Engineer: The target is a type II toxin-antitoxin system RelE/ParE family toxin from an unclassified Mesorhizobium, possibly just one domain of it.

Target sequence: MEHEVVFHPQAKVELEELYEHISERASPAIAWSFVAGIRDHCRSLSTFPARGTERTEIKPGLRIVGYRRTVSIAFAVENERVLILGIFYGGRNITPELFEERR

Starting 94-residue minibinder: SNSFNVTVEGENMTVEVAVDGDEVHFMFERDGEIGGAKVIKKKDLEKFYDDVLNDSDKEIKKLLKKVAKKLKVSLKEVKKVAMEAIKEVIKKLQ

Predicted structure:
């Protein structure tokens, strides 16, 4: 069964911010490549969404999967879709407060 | 198109590479900290490898020392991961 992968508005913002961060410090070419890799990894959840680690203590239904050693992707599986709730770069602490408005 | 990427993970740091046309873009990073970046033309990749190995280019030597300092990793590791990344790019271009 395939799930539709949907990005929460805040996850889109986080991807854009990561693009700008890398673009300014390295180059647009490497920023594009890095962000494209993240998007592809998120889309792979459509066919096997029960990946990553359940983090119910942060948010009910939350799962986290890694990308490279530096990116955490927070997501939830809802019926026939995967909702990408957040993209966190740099070992950032993932706390319940980050998800107060993310549904 | 001739675009692709390479990621080489060392013990304490990572080199991300994006190839875009004739340009090869290197980013040196650890845990979200970006220690430095460099753009090298495809035709200069073998020279870049030799310059890293032999410390034979002043600007590249300064770059690698800055990366090592900023990422808090040894210069030896920076050179090792950089050389691995360059080799992987050369291999994929064949």

How does the binder sit?

Analyst: All structures here are modelled, so every effect on binding is a prediction rather than a measurement. The binder lays a four-stranded sheet against the target's helical residues Ile22, Ala26, Ile30 and Phe34. Its first two strands and the loop between them reach the target's Arg68 and Arg69, while its third strand hydrogen-bonds to target Ser27 and Tyr89.

Engineer: The first replacement is Gly32→Pro, in a binder loop that grazes target His21, Thr70, Tyr89 and Gly90. Which binds more tightly, the variant or the start?

Analyst: The start, by a wide predicted margin. The variant finds no reliable pose. Glycine allows backbone angles that proline forbids, and this loop probably needs them.

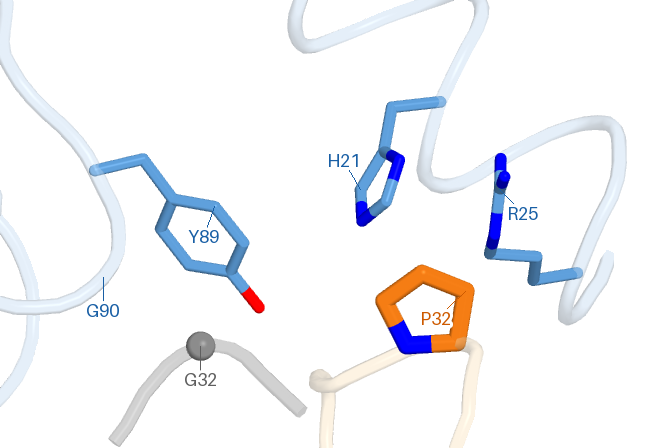
Gly32→Pro overlaid on the earlier pose near target His21, Arg25, Tyr89 and Gly90, with old side chains gray, new ones orange and target residues blue. Each close-up shows one of several predicted models, with close polar atoms joined by dashes; the discussion ignores those that don't recur across predictions.

Engineer: Next, Gly10→Tyr with Gly32→Asn. Gly10's backbone hydrogen-bonds to target Arg69, and Gly32 is that same lightly touching loop residue. Does binding get worse or better?

Analyst: Much worse, most likely, with no convincing complex. Either loop may resent losing its glycine, and the pair can't be separated.

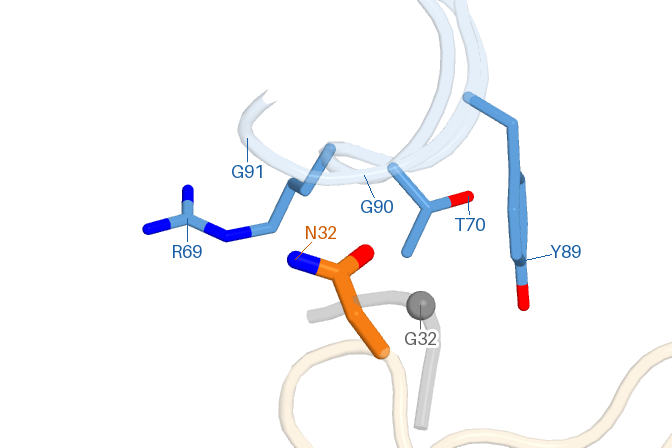
Gly32→Asn near target Arg69, Thr70, Tyr89 and Gly90.

Engineer: Asp20, on the binder's second strand, brushes target Ala29. With Asp20→Ser, would the binder hold on more firmly?

Analyst: No, about as firmly in the model, so the start stays. Serine brushes Ala29 too, suggesting that the charge matters little at this edge.

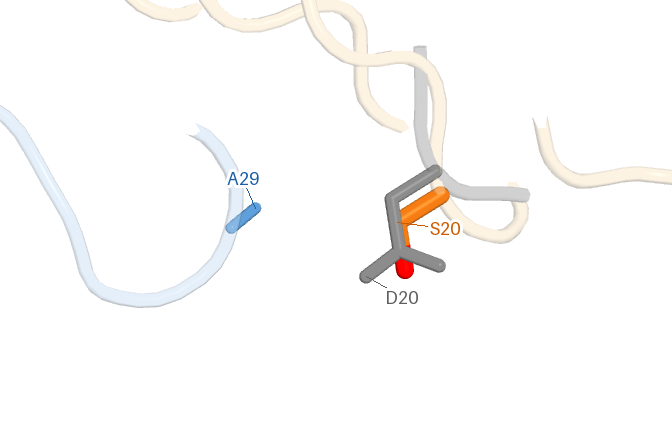
Asp20→Ser beside target Ala29.

Engineer: Now Glu9→Arg, Glu11→Asp and Asp20→Phe. Glu9 rests against target Arg69, Glu11's backbone bonds to it, and Asp20 skims Ala29. Do these disrupt association?

Analyst: Yes, severely, the prediction says, and no pose is trustworthy. An arginine facing Arg69 could be repelled, though the other replacements may contribute.

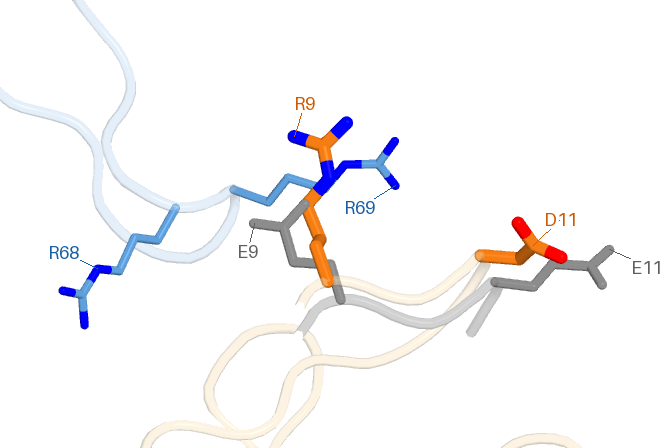
Glu9→Arg and Glu11→Asp near target Arg68 and Arg69.

Engineer: Take Glu16→Tyr, His25→Phe and Asp31→Asn. Glu16 lies against target Ile30 and Phe34 and forms a salt bridge with Arg68. His25 bonds to target Ser27 and leans on Ala29, while Asp31 grazes Thr70 and Gly90. Better, worse or the same?

Analyst: Predicted to be far worse, without a dependable pose. Phenylalanine cannot make His25's hydrogen bond, which is one possible cause among three replacements.

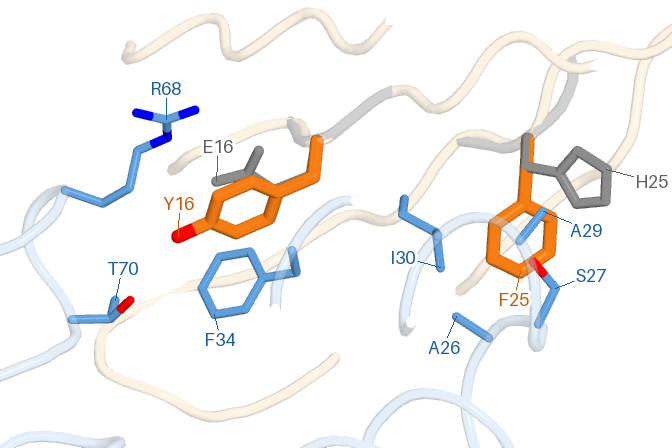
His25→Phe and Glu16→Tyr overlaid on the earlier pose, near target Ser27, Ala29, Ile30, Phe34 and Arg68.

Engineer: How does Ser1→Asp with Asp31→Tyr stack up? Ser1 has no lasting contact, and Asp31 only skims target Thr70 and Gly90.

Analyst: Ahead in predicted binding, so it becomes the running best. Asp1 makes no steady contact, and Tyr31 lightly touches target Arg69, Thr70 and Gly90. Elsewhere, the binder's Thr14 and Met13 backbone gain hydrogen bonds to Arg69, and its Ala18 settles against target Ala29. The sheet may seat better, but neither replacement can claim that alone.

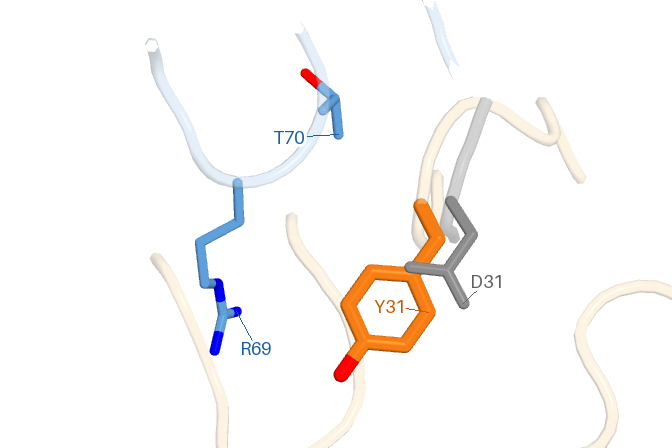
Asp31→Tyr beside target Arg69 and Thr70.

Engineer: Compare Ala18→Lys plus Tyr31→Phe with the running best. Ala18 sits against target Ala29 and Ile30, and Tyr31 has those light loop contacts. Which binds more tightly?

Analyst: The running best, by far, as computed. The variant has no credible pose. A long, charged lysine probably fits badly in alanine's small nonpolar space, although the lost tyrosine hydroxyl could also matter.

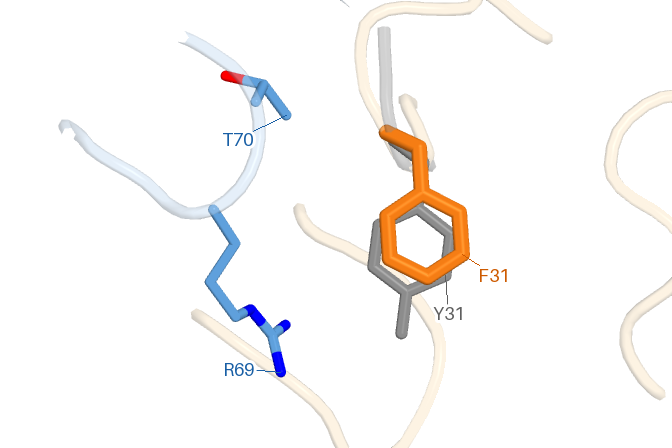
Tyr31→Phe overlaid on the earlier pose beside target Arg69 and Thr70.

Engineer: The backbones of binder Gly10 and Met13 both bond to target Arg69. Does binding get worse or better with Gly10→Ala and Met13→Tyr?

Analyst: Most likely neither, so they aren't kept. Both positions lose contact, as do binder Thr14 with Arg69 and Ala18 with Ala29. Meanwhile binder Glu16 presses against target Arg68, Asp20 against Ala29, and Gly32's backbone bonds to Tyr89. The gains may offset the losses.

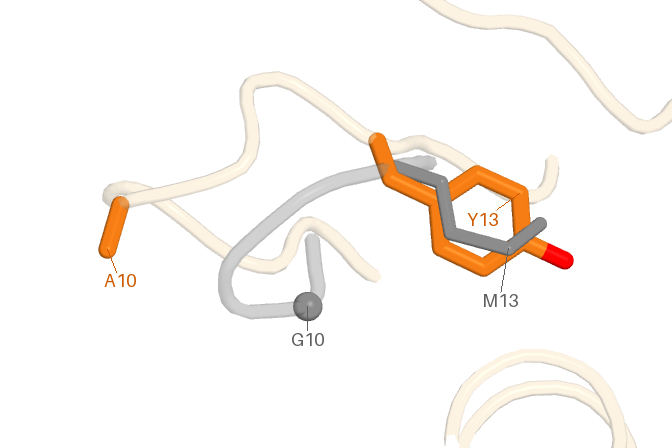
Gly10→Ala and Met13→Tyr, with the old binder overlaid on the new pose and no target residue near enough to draw.

Engineer: Binder Asn5 hydrogen-bonds to target Ser33, while Glu11 and Tyr31 both brush Arg69. Would Asn5→Thr, Glu11→Gln and Tyr31→Lys give a firmer hold?

Analyst: No, a much weaker one is predicted, with no settled pose. Removing an acid and adding a lysine near Arg69 may be electrostatically unfavorable.

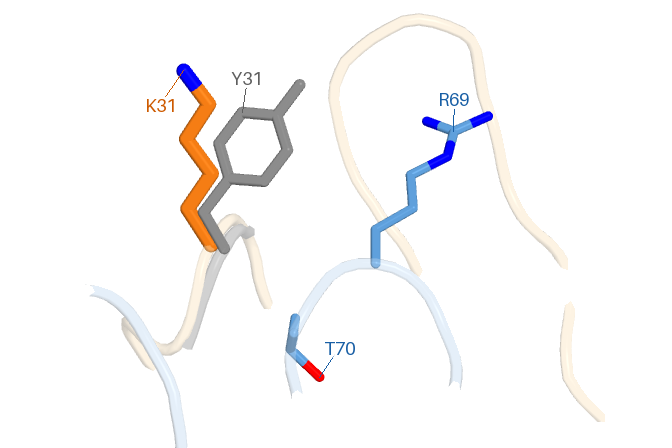
Tyr31→Lys beside target Arg69 and Thr70.

Engineer: Thr14, on the binder's second strand, hydrogen-bonds to target Arg69. Does Thr14→Pro disrupt association?

Analyst: Yes, it is predicted to weaken. Pro14 loses contact. Binder Asn5 and Glu16 now lean on target Arg68, but Thr7 lets go of it and Asn5 loses its bond to Ser33. Proline lacks both a hydroxyl and a backbone NH, so it probably disturbs the neighboring strand as well.

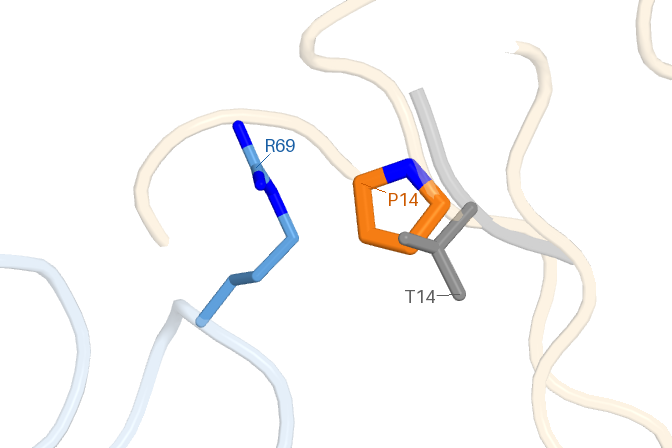
Thr14→Pro near target Arg69.

Engineer: Next, Gly10→Asn with Ala37→Val. Gly10's backbone bonds to target Arg69, and Ala37, on the fourth strand, rests on target Ala26. Better, worse or the same?

Analyst: Worse, in the model. Both contacts survive, and binder Gly32 gains a backbone bond to target Tyr89. However, binder Met13 and Thr14 lose their bonds to Arg69, and Met27 leaves target Ile22. Valine's bulk might shift the sheet, or asparagine might reshape the loop.

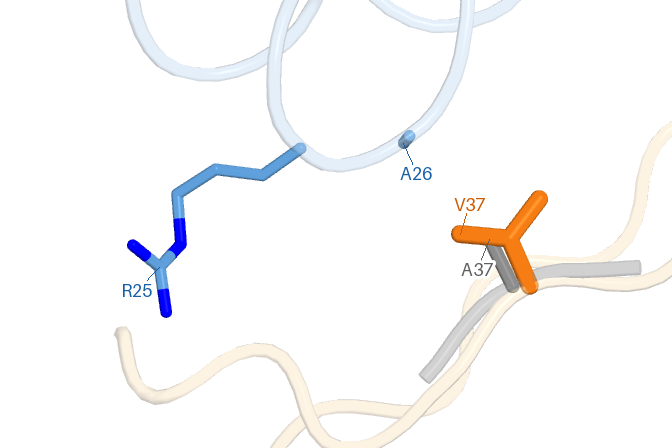
Ala37→Val beside target Arg25 and Ala26.

Engineer: How do Asn5→Pro, Glu16→Tyr and Ala82→Leu stack up? Asn5 bonds to target Ser33, and Glu16 touches Phe34 and pairs with Arg68. Ala82, in the binder's third helix, has no steady target contact.

Analyst: Far ahead in predicted binding, making a new running best. Tyr16 lies against both Phe34 and Arg68, while Pro5 and Leu82 make no lasting contact. The binder's N-terminus now engages: Asp1 touches and bonds to target Tyr67, and Ser3's backbone bonds to Ser33. Binder Thr7 stops packing against Arg68, and Met27 against Ile22.

An aromatic ring plausibly suits a phenylalanine and an arginine's flat face, and proline may steer the terminus, but the credit is shared. Tyr16's earlier failure may reflect its companions or its different background.

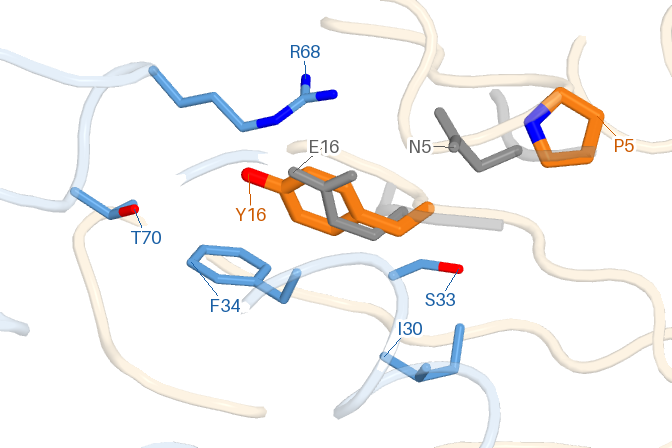
Glu16→Tyr and Asn5→Pro near target Ile30, Ser33, Phe34 and Arg68.

Engineer: Lys66, in the binder's second helix, has no steady target contact. Which binds more tightly, Lys66→Glu or the running best?

Analyst: Neither; the predictions look equivalent, and lysine stays. Glu66 makes no contact either, so the charge reversal is probably too remote to matter.

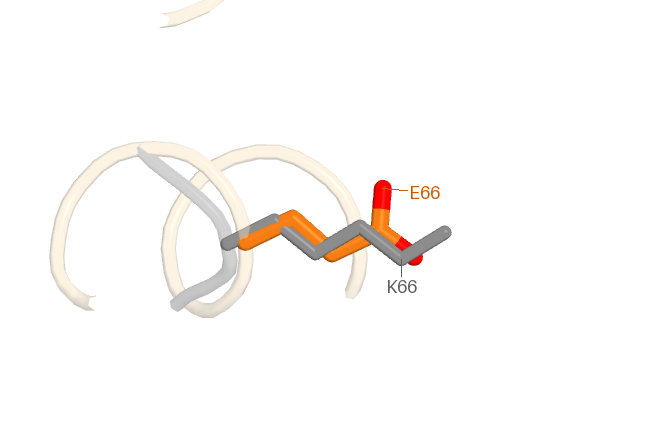
Lys66→Glu, with no target residue near enough to draw.

Engineer: Now Ser3→Asn, Gly32→Phe and Ile34→Tyr. Ser3 bonds to target Ser33 and Tyr67, Gly32 grazes Thr70, Tyr89 and Gly90, and Ile34 nestles against Ile22 and Arg25. Worse or better?

Analyst: Far worse, most likely, with no reliable complex. Two large rings may crowd this end of the sheet. Every variant lacking Gly32 has fared badly, though only proline was tried alone.

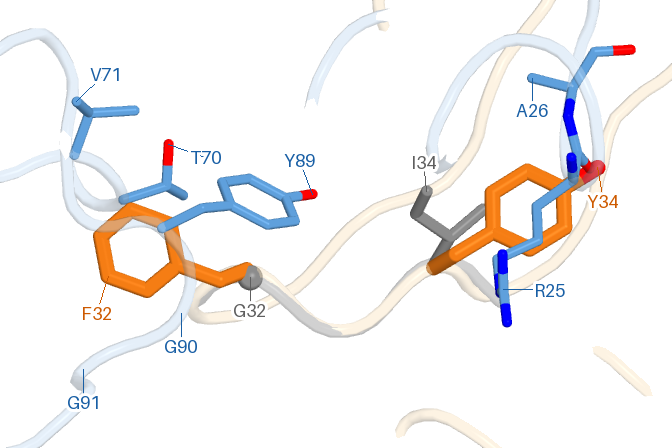
Gly32→Phe and Ile34→Tyr overlaid on the earlier pose near target Arg25, Ala26, Thr70 and Tyr89.

Engineer: In the running best, binder Gly10 no longer has a steady contact. Would Gly10→Ser hold the target more firmly?

Analyst: Yes, the model says so, and serine is carried forward. Ser10 restores the backbone bond to target Arg69, perhaps by favoring a suitable loop shape. That bond is no guarantee, since the weaker Asn10 variant has it too.

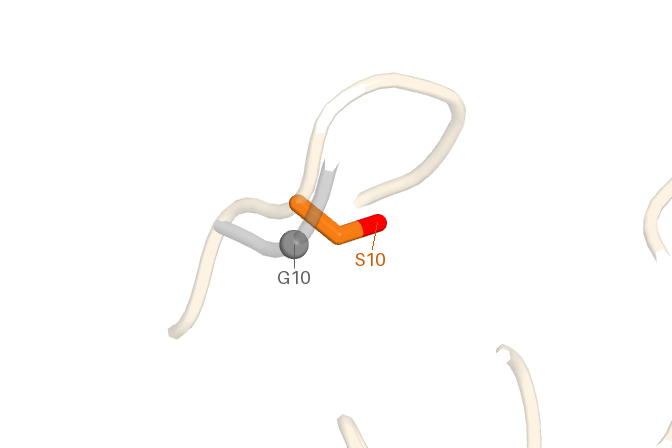
Gly10→Ser, with no target residue near enough to draw.

Engineer: Glu11 brushes target Arg69, Tyr16 lies against Phe34 and Arg68, and Glu29 touches Thr70 and Tyr89, hydrogen-bonding to the latter. Do Glu11→Gln, Tyr16→Gln and Glu29→Ala disrupt association?

Analyst: Yes, predicted binding falls sharply. Gln11 still brushes Arg69, but Gln16 keeps only Phe34 and Ala29 of the binder loses contact. Binder Asp1 releases target Tyr67 and its salt bridge with Arg68, although Thr7 packs against Arg68 again. Losing the ring and two acids together probably loosens several anchors.

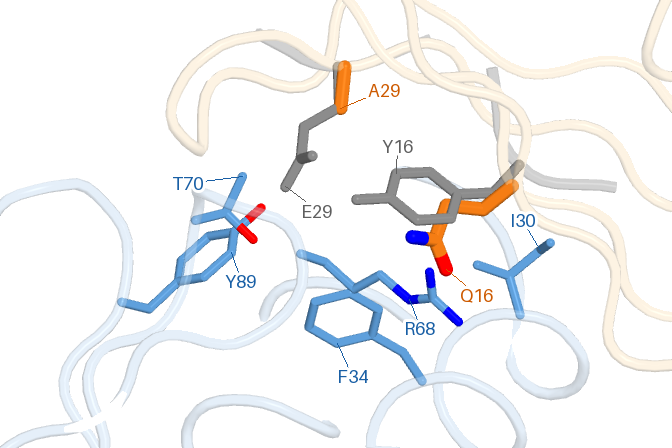
Tyr16→Gln and Glu29→Ala near target Ile30, Phe34, Arg68, Thr70 and Tyr89.

Engineer: Consider Asp1→Leu, Ser3→Leu and His25→Tyr. Asp1 and Ser3 both engage target Tyr67 and Arg68, and Ser3 also bonds to Ser33. His25 bonds to target Ser27 and rests on Ala29 and Ile30. Better, worse or the same?

Analyst: Far worse, as predicted, with no convincing pose. Leucine side chains cannot supply those polar interactions, and tyrosine may be too large for position 25.

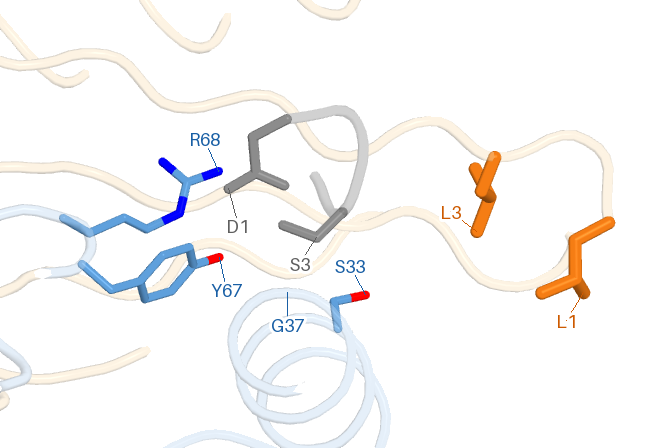
Ser3→Leu and Asp1→Leu overlaid on the earlier pose near target Ser33, Gly37, Tyr67 and Arg68.

Engineer: Which design is best overall?

Analyst: The one carrying Ser1→Asp, Asn5→Pro, Gly10→Ser, Glu16→Tyr, Asp31→Tyr and Ala82→Leu. It is predicted to bind far better than the start, with a confidently modelled interface.

Final sequence: DNSFPVTVESENMTVYVAVDGDEVHFMFERYGEIGGAKVIKKKDLEKFYDDVLNDSDKEIKKLLKKVAKKLKVSLKEVKKVLMEAIKEVIKKLQ

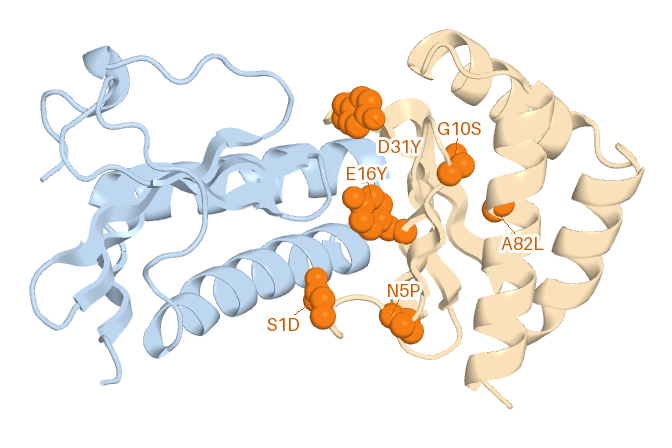
The final complex, with the target pale blue, the binder pale orange and side chains that differ from the start as orange spheres.

Engineer: What does this target want from a binder?

Analyst: The predictions favor nonpolar contacts along the target's helical face. Binder Phe4 and Tyr16 cover target Phe34 and Arg68, Met27 and Ile34 cover the stretch from Ile22 to Ile30, and small alanines at binder positions 18 and 37 sit close against the helical surface.

Around that core, they favor acidic and hydrogen-bonding groups. Binder Asp1, Ser3 and Thr7 meet target Arg68, with the first two also holding Tyr67. Binder Glu9, Thr14 and the Ser10 backbone meet target Arg69, with Tyr31 packed alongside. Binder His25 bonds to target Ser27, and Glu29 to Tyr89.

They disfavor proline at binder positions 14 and 32, where threonine and glycine look safest. Less certainly, because those replacements came in groups, they disfavor positive charge near the target's arginines, extra bulk at binder positions 18, 25, 34 and 37, and nonpolar residues at positions 1 and 3.